Researcher: The target is the DNA polymerase III beta subunit from Enterobacteriaceae.

Target sequence: MITVKRAEYLSALTCAGVKDVRYYINGIFFDSEGFIVATDGHRLFCGKATTEGESVIINVKAKPPAKFDHVIINTERHSATFIDDKAQEVLTSPIEIIDGRFPDWRRVSHFKPGKVEAIGIHMPYLADAAKCSKYFDKKANGVLEMQDSASATRFRLGQDAYMLIMPVRM

Starting binder: MIIEVKPPEFFKTLREISREFGGKLKEVEAAPGQLTFTFKKGNKILKVIRRNKPNYYELDLQEYNQ

The predicted pose of the binder on its target:
Amino acid sequence: MITVKRAEYLSALTCAGVKDVRYYINGIFFDSEGFIVATDGHRLFCGKATTEGESVIINVKAKPPAKFDHVIINTERHSATFIDDKAQEVLTSPIEIIDGRFPDWRRVSHFKPGKVEAIGIHMPYLADAAKCSKYFDKKANGVLEMQDSASATRFRLGQDAYMLIMPVRM
Amino acid sequence: MIIEVKPPEFFKTLREISREFGGKLKEVEAAPGQLTFTFKKGNKILKVIRRNKPNYYELDLQEYNQ
């Protein structure tokens, strides 16, 4: 069983690959140590989930419903159940377990704070970070942490989550 | 309080418990053979601990103040 909150789930979906030839990044990675991770190679989301058993890459077949609070994933029965804040079942979707090796997200997430005068950012990724911050807090005040002009910028989301955004050339 | 429920009846039963308590779901936590649902209404907390048994779920309902 895996459980994850709406904010983390929707943020992971925002960062997951879309029809990438690297099929294993088109899913969401649930790390055995209680993390939900997704990346398309240009940005990465990491947040908390409750996990049991081995790490797994999951594709939830259904589009998420407009209103839900938690997702409960049963890897044995190959299903994801979306529930609201009254524990009402809103939608149950089949899932696919993707057979592949997810990127070493801990190595990619290694962060060395630094100073930089300017960094190039693909503005739609910054817009996605702003969208995702609203899933965690209505005010959506952001902290953007820098390394250097060629390294990922880290956007904090809530208390424990973050999005890494790779720079573009200016 | 401890309730036994058949697997297909679980979400219906959980919804009924939620409606009677009147709070909102705040956490769902997974552990080996167990799910814990935490509902909050003001300073009241209800935990519904679902434990896997061979042919049924055991629901352990624990209500307390924060």
């Amino acid at each position: 069983m895996i459980t994850v909150k709406r904010a983390e789930y929707l943020s992971a979906l925002t960062c997951a690959g879309v029809k990438d030839v690297r099929y294993y990044i088109n899913g969401i990675f649930f790390d055995s140590e209680g993390f939900i991770v997704a990346t398309d190679g240009h940005r990465l989301f990491c947040g908390k989930a409750t996990t049991e058993g081995e790490s797994v890459i999951i594709n939830v077949k259904a589009k998420p419903p407009a209103k839900f609070d938690h997702v409960i994933i049963n890897t044995e029965r190959h299903s994801a159940t979306f529930i609201d804040d009254k524990a009402q079942e809103v939608l149950t979707s089949p899932i696919e377990i993707i057979d592949g090796r997810f990127p070493d997200w801990r190595r990619v997430s290694h962060f060395k704070p630094g100073k930089v005068e300017a960094i190039g950012i693909h503005m739609p990724y910054l817009a996605d970070a702003a969208k995702c911050s609203k899933y965690f807090d209505k005010k959506a005040n952001g902290v953007l942490e820098m390394q250097d002009s060629a390294s990922a910028t880290r956007f904090r989301l809530g208390q424990d989550a973050y999005m890494l955004i790779m720079p573009v050339r200016m | 309080m401890i309730i036994e429920v058949k697997p297909p009846e679980f979400f219906k039963t959980l919804r009924e418990i939620s409606r009677e308590f009147g709070g909102k779901l705040k956490e769902v936590e997974a552990a080996p053979g167990q799910l814990t649902f935490t509902f909050k209404k003001g300073n009241k907390i209800l935990k519904v601990i679902r434990r896997n048994k061979p042919n049924y779920y055991e629901l352990d309902l624990q209500e307390y103040n924060q």

Modeller: Every structure and binding effect here is computed, not measured.

Researcher: In the binder's second strand, Lys26 grazes target Lys5 and His70, and Ala31 grazes target Glu52. Is Lys26→Arg/Ala31→Gly better, worse or equivalent?

Modeller: A better binder by prediction, so it becomes the incumbent, the design that further swaps build on. Both positions keep their faint contacts, and binder Leu25 now also rests against target Ala87. The strand may settle differently, but neither swap can be credited alone.

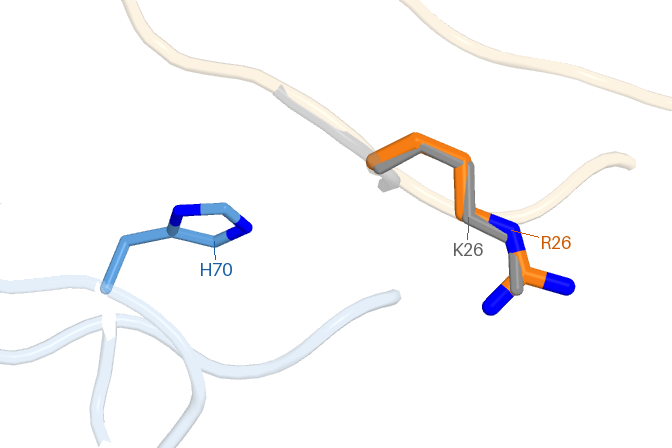
Lys26→Arg beside target His70, with the old side chain gray, the new one orange and target residues blue. Only one of the repeated predictions is pictured each time, with dashes for its possible hydrogen bonds; the discussion ignores those that don't recur across predictions.

Researcher: Binder Phe39, in the third strand, lies against target Ala87. Would Phe39→Tyr be a gain or a loss?

Modeller: A large predicted loss, with no reliable bound arrangement. Tyrosine adds only a hydroxyl, so this spot probably lacks room or a hydrogen-bond partner for it.

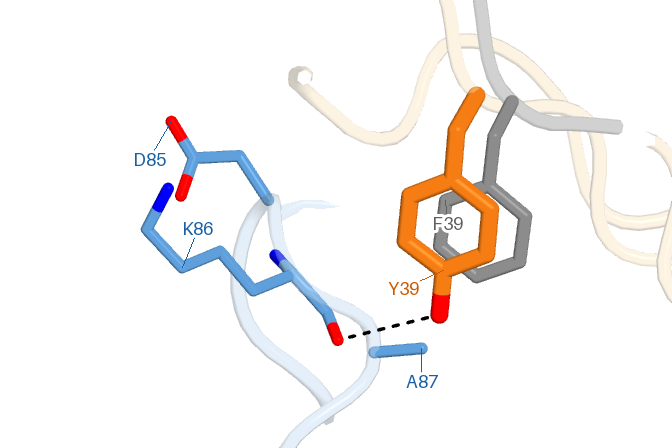
Phe39→Tyr with target Asp85, Lys86 and Ala87.

Researcher: In the binder's second strand, Val28 contacts target Thr3, His70 and Ile72, and Ala30 contacts target Met1. Their backbones hydrogen-bond to target Thr3 and Thr50, respectively. Suppose Val28→Gln/Ala30→Met were present: would the binder be poorer?

Modeller: Yes, far poorer in the prediction, which cannot place it with confidence. Longer side chains may push this closely fitted strand off the target.

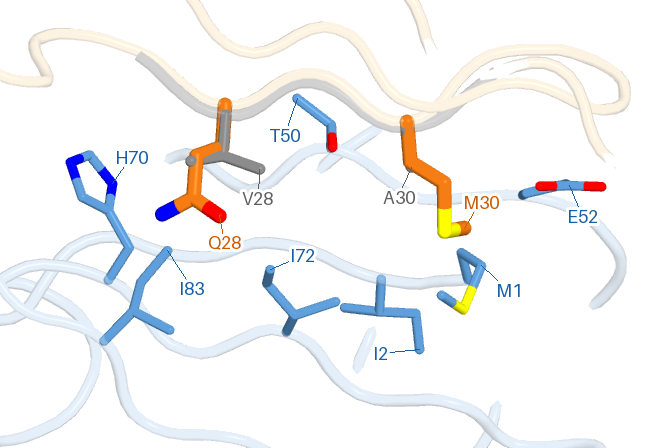
Val28→Gln/Ala30→Met laid onto the incumbent's pose, near target Met1, Thr50, His70 and Ile72.

Researcher: Binder Glu27 forms a salt bridge with target Lys5, next to Val28's contact patch. What would you expect from Glu27→Ser/Val28→Leu?

Modeller: Much weaker predicted binding. Leu28 keeps valine's contacts, but Ser27 loses the bridge and only brushes target His70. Binder Lys24 gains a bridge to target Asp85, binder Phe37 replaces Leu25 against target Ala87, and binder Arg15 loses its hydrogen bond to target Gln88. The missing charge or leucine's bulk could be responsible.

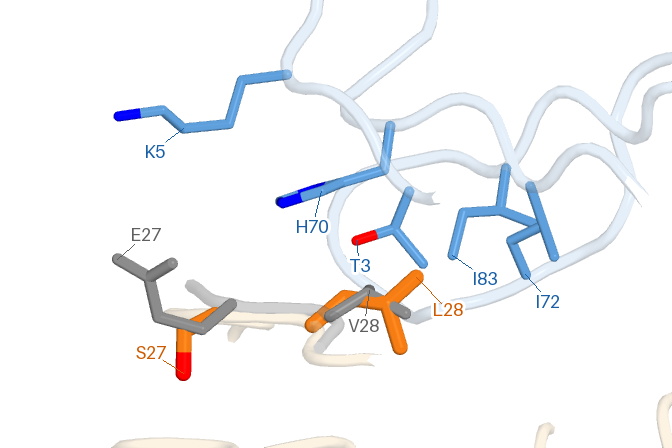
Glu27→Ser/Val28→Leu with target Thr3, Lys5, His70 and Ile72.

Researcher: Pro7, in the binder's first helix, has no lasting target contact. Does Pro7→Ile improve on the incumbent?

Modeller: No, predicted binding is on a par, and the swap is not kept. Ile7 just reaches target Arg77, apparently too lightly to matter.

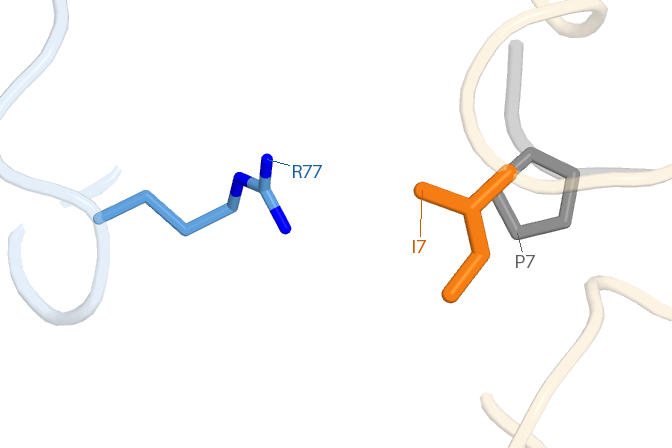
Pro7→Ile beside target Arg77.

Researcher: Binder Arg26 skims target Lys5 and His70, while Phe37, in the binder's third strand, presses on target Ile72. What is Arg26→Lys/Phe37→Leu likely to do?

Modeller: Greatly diminish binding, the prediction says. Lys26 skims the same residues, but Leu37 leaves Ile72 and only grazes target Ile83 and Ala87. Again binder Lys24 gains its salt bridge and Arg15 loses its hydrogen bond. Leucine may underfill the ring's space, though the reversal at 26 could contribute.

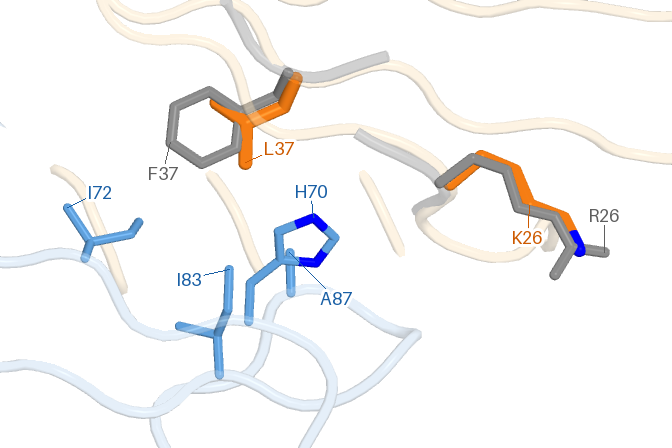
Arg26→Lys/Phe37→Leu with target His70, Ile72, Ile83 and Ala87.

Researcher: In the binder's second strand, Leu25 nestles among target His70, Ile83, Asp85 and Ala87, with backbone hydrogen bonds to His70 and Asp85. Binder Glu29 rests on target Thr50. How does Leu25→Arg/Glu29→Asp rate: better, worse or equivalent?

Modeller: Far worse as modelled, with no dependable binding mode. Burying arginine's charge in leucine's partly nonpolar seat is a plausible cause, although Asp29 may share the blame.

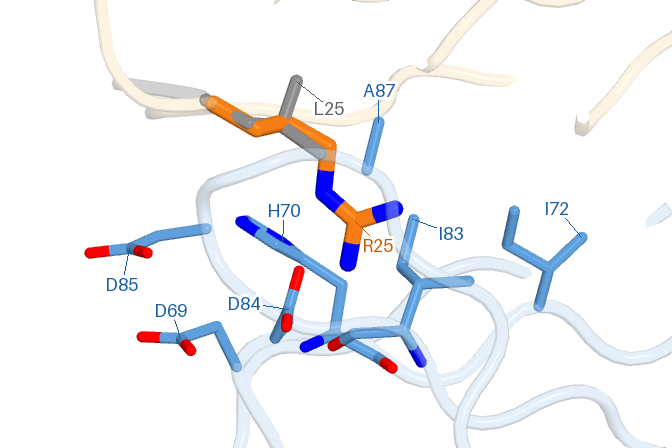
Leu25→Arg laid onto the incumbent's pose, near target His70, Ile83, Asp85 and Ala87.

Researcher: Binder Val28 sits against target Thr3, His70 and Ile72, and Arg50, in the binder's fourth strand, hardly reaches target Met1. Is Val28→Ser/Arg50→Tyr a gain or a loss?

Modeller: A large computed loss, and no convincing complex emerges. Serine probably gives up valine's nonpolar packing, but tyrosine's effect cannot be separated.

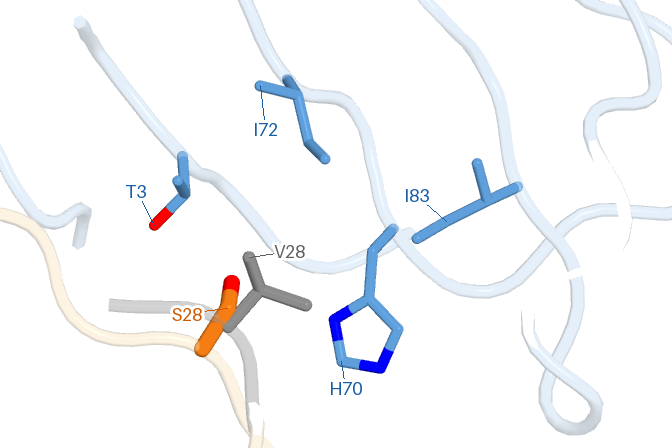
Val28→Ser laid onto the incumbent's pose, near target Thr3, His70, Ile72 and Ile83.

Researcher: On the binder's first helix, Arg15 lies along target Gln88 and hydrogen-bonds to it, while Ser18 bonds to the backbone of target Lys86. With Arg15→Met/Ser18→Ile, would the binder be poorer?

Modeller: Yes, it is expected to be much poorer, and its placement becomes uncertain. Neither new side chain can donate a hydrogen bond, which may release this target loop.

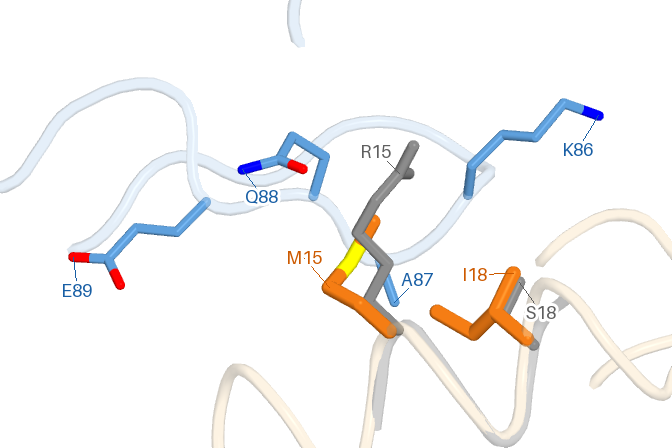
Arg15→Met/Ser18→Ile laid onto the incumbent's pose, near target Lys86, Ala87 and Gln88.

Researcher: Binder Pro7 makes no steady contact, and Pro32, in a binder loop, brushes target Glu52. What should Pro7→Ile/Pro32→Lys do to binding, if anything?

Modeller: Strengthen it, by prediction, and both swaps enter the incumbent. Ile7 grazes target Arg77, and Lys32 grazes target Glu52. Since Ile7 alone is neutral, position 32 seems to matter, perhaps together with it. A freer loop or charge attraction could help, but such light contacts settle little.

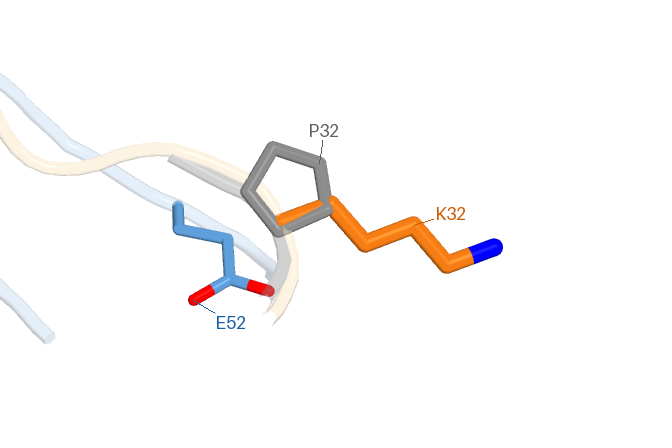
Pro32→Lys beside target Glu52.

Researcher: Binder Arg15 holds target Gln88, and binder Arg26 lightly meets target Lys5 and His70. Compared with the incumbent, does Arg15→Leu/Arg26→Lys bind better?

Modeller: No, predicted binding declines sharply, leaving no trustworthy pose. Leucine cannot supply arginine's hydrogen bond, a possible cause, though Lys26 again confounds the reading.

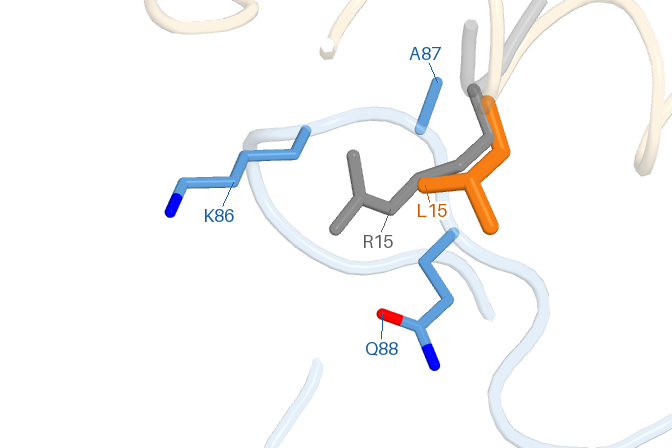
Arg15→Leu with target Lys86, Ala87 and Gln88.

Researcher: Binder Phe37 leans on target Ile72. What is Phe37→Leu likely to do by itself?

Modeller: Diminish binding, as modelled. Leu37 has no stable target contact, binder Ala30 stops packing against target Thr50, and binder Gly33 loses a backbone hydrogen bond to target Glu52. The ring probably both reaches the target and supports the nearby strand and loop.

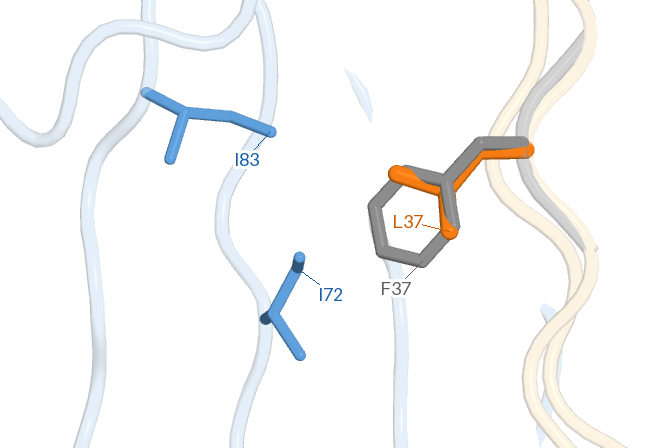
Phe37→Leu with target Ile72 and Ile83.

Researcher: Binder Glu29 rests on target Thr50. Is Glu29→Asp alone better, worse or equivalent?

Modeller: A worse binder, by prediction. Asp29 still meets Thr50, but binder Ala30 no longer packs there. The charge is unchanged, so glutamate's extra length seems to help seat the strand.

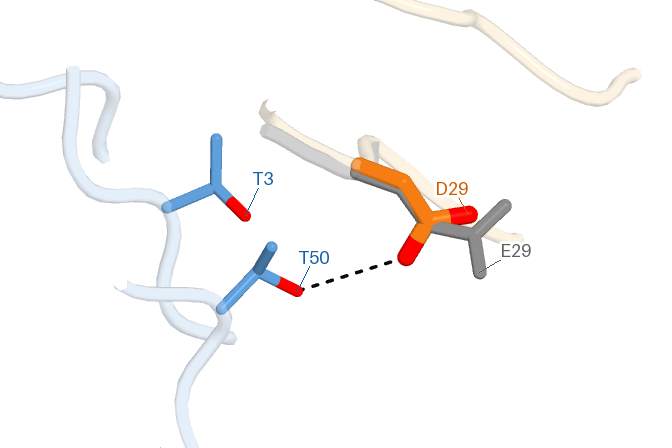
Glu29→Asp with target Thr3 and Thr50.

Researcher: Binder Leu25 sits among target His70, Ile83, Asp85 and Ala87, and binder Glu27 pairs with target Lys5. Would Leu25→Tyr/Glu27→Gln be a gain or a loss?

Modeller: A heavy predicted loss. Tyr25 hydrogen-bonds to target His70 and contacts Asp85, Lys86 and Ala87, but gives up Ile83 and the backbone pairing with Asp85. Gln27 holds nothing steadily. Binder Ala30 gains target Ile2, while the binder helix loses contacts from Phe11, Leu14 and Ser18 to target Ile72, Ala87 and Lys86, respectively. The ring may wedge the helix away, compounding the lost salt bridge.

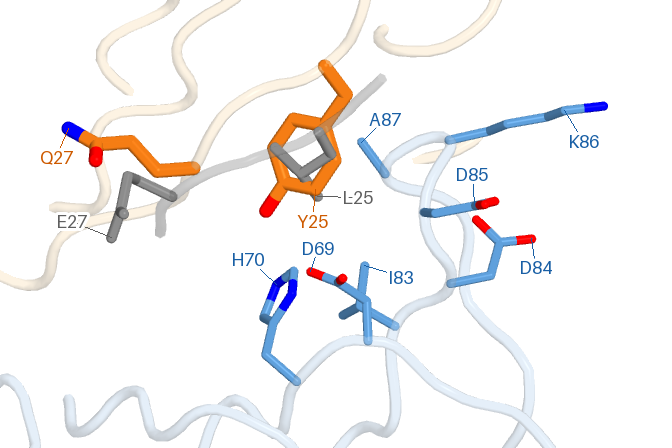
Leu25→Tyr/Glu27→Gln with target His70, Ile83, Asp85, Lys86 and Ala87.

Researcher: Binder Ala30 fits against target Met1 and Thr50, and binder Phe39 against target Ala87. Supposing Ala30→Met/Phe39→Leu, is the binder poorer?

Modeller: Yes, far poorer as computed, with no well-defined docking. Methionine may crowd one site while leucine underfills the other; either could suffice.

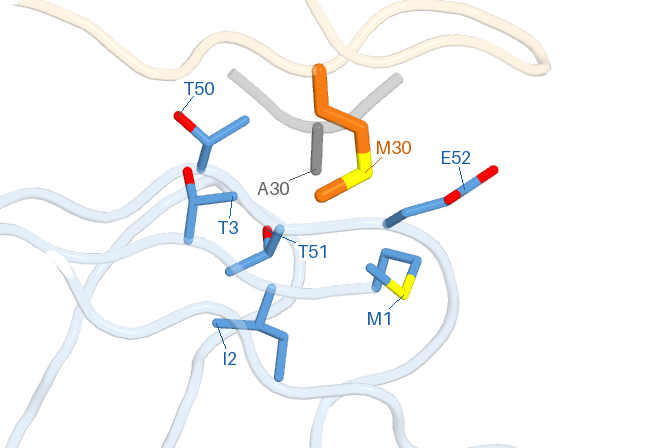
Ala30→Met with target Met1, Ile2, Thr50 and Glu52.

Researcher: Binder Ser18 hydrogen-bonds to the backbone of target Lys86. What would you expect of Ser18→Trp?

Modeller: Stronger predicted binding, making this the incumbent. Trp18 trades the hydrogen bond for packing against target Lys86 and Ala87, while binder Leu25 lets go of Ala87. The broad ring probably covers enough of the loop's nonpolar surface to repay both losses.

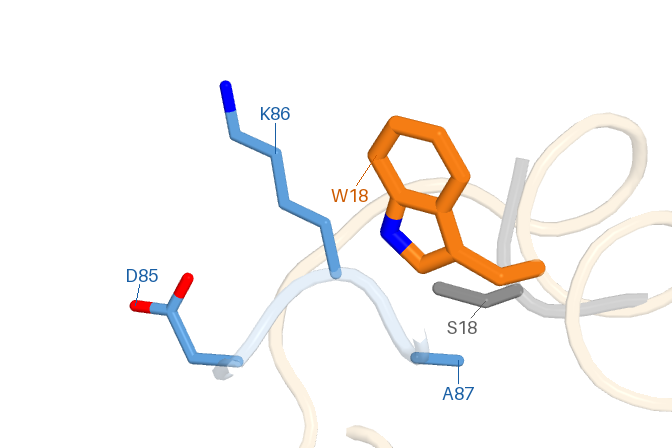
Ser18→Trp with target Asp85, Lys86 and Ala87.

Researcher: Binder Arg15 now hydrogen-bonds to both target Gln88 and the Lys86 backbone. Leu35, in the binder's third strand, touches target Met1. Does Arg15→His/Leu35→Phe improve on the incumbent?

Modeller: No, modelled binding falls steeply, and the pose is unresolved. Histidine may be too short for those bonds, and phenylalanine may crowd Met1.

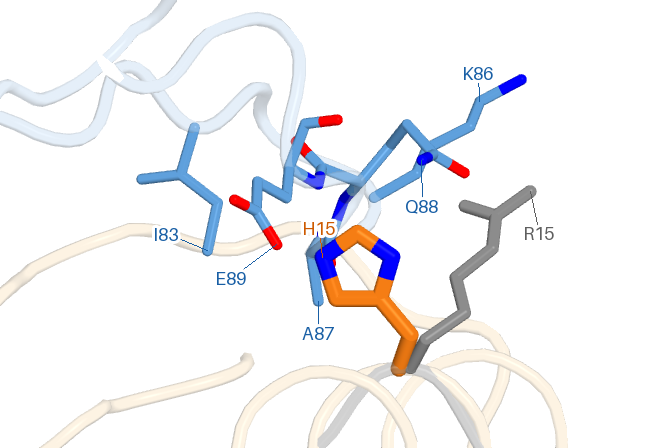
Arg15→His laid onto the incumbent's pose, near target Lys86, Ala87 and Gln88.

Researcher: Binder Lys32 only brushes target Glu52. What is Lys32→His likely to do?

Modeller: Likely nothing to predicted binding, so lysine stays. His32 makes a backbone hydrogen bond to target Glu52, and binder Ala30 also meets that residue, without evident benefit. Histidine is mostly uncharged, suggesting that the earlier gain owes more to removing proline than to adding charge.

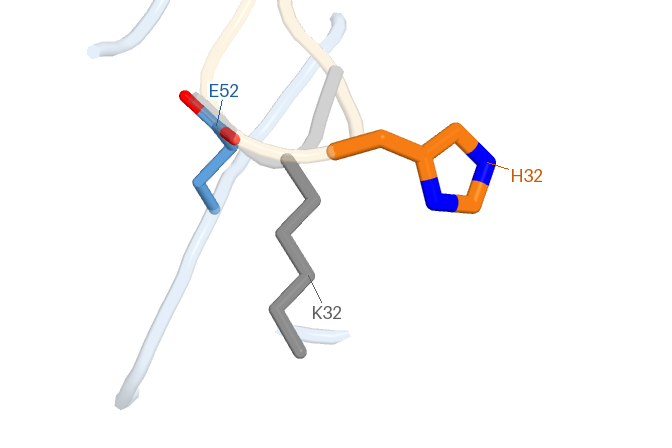
Lys32→His beside target Glu52.

Researcher: Which design is best overall?

Modeller: The one carrying Pro7→Ile/Ser18→Trp/Lys26→Arg/Ala31→Gly/Pro32→Lys. It is predicted to bind far better than the start, with a confidently modelled interface.

Final binder: MIIEVKIPEFFKTLREIWREFGGKLREVEAGKGQLTFTFKKGNKILKVIRRNKPNYYELDLQEYNQ

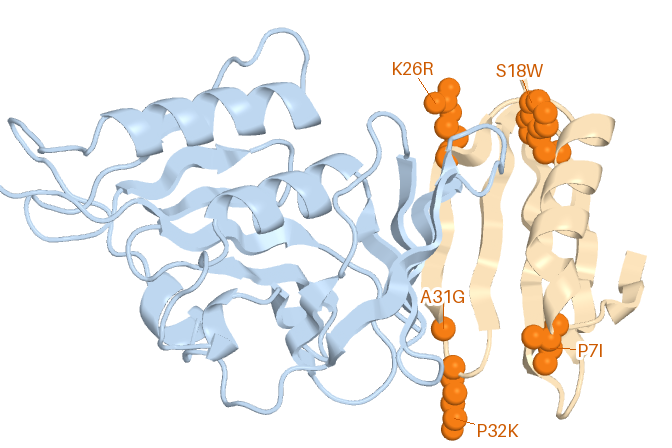
The final complex, with the target pale blue, the binder pale orange and side chains that differ from the start as orange spheres.

Researcher: What does this target want from a binder?

Modeller: The predictions favor a closely fitted second strand, with backbone hydrogen bonds from binder Leu25, Val28 and Ala30 to target Asp85, Thr3 and Thr50. They favor keeping those side chains nonpolar and at their present sizes, with Glu27 facing target Lys5 and glutamate over aspartate at 29.

Around that strand, they favor nonpolar cover: binder Phe11 and Phe37 on target Ile72, binder Leu35 on target Met1, and binder Leu14 and Phe39 on target Ala87. The target's Lys86 to Gln88 loop appears to suit a broad aromatic at binder position 18 and a long hydrogen-bond donor at 15. The other gains come at lightly touching positions on the rim.

The predictions disfavor a hydroxyl on binder Phe39, leucine at 37 and a shorter acid at 29. Designs replacing binder Arg15, Leu25, Glu27, Val28 or Ala30 also fare much worse, but those swaps all come in pairs, so their individual costs remain inferences.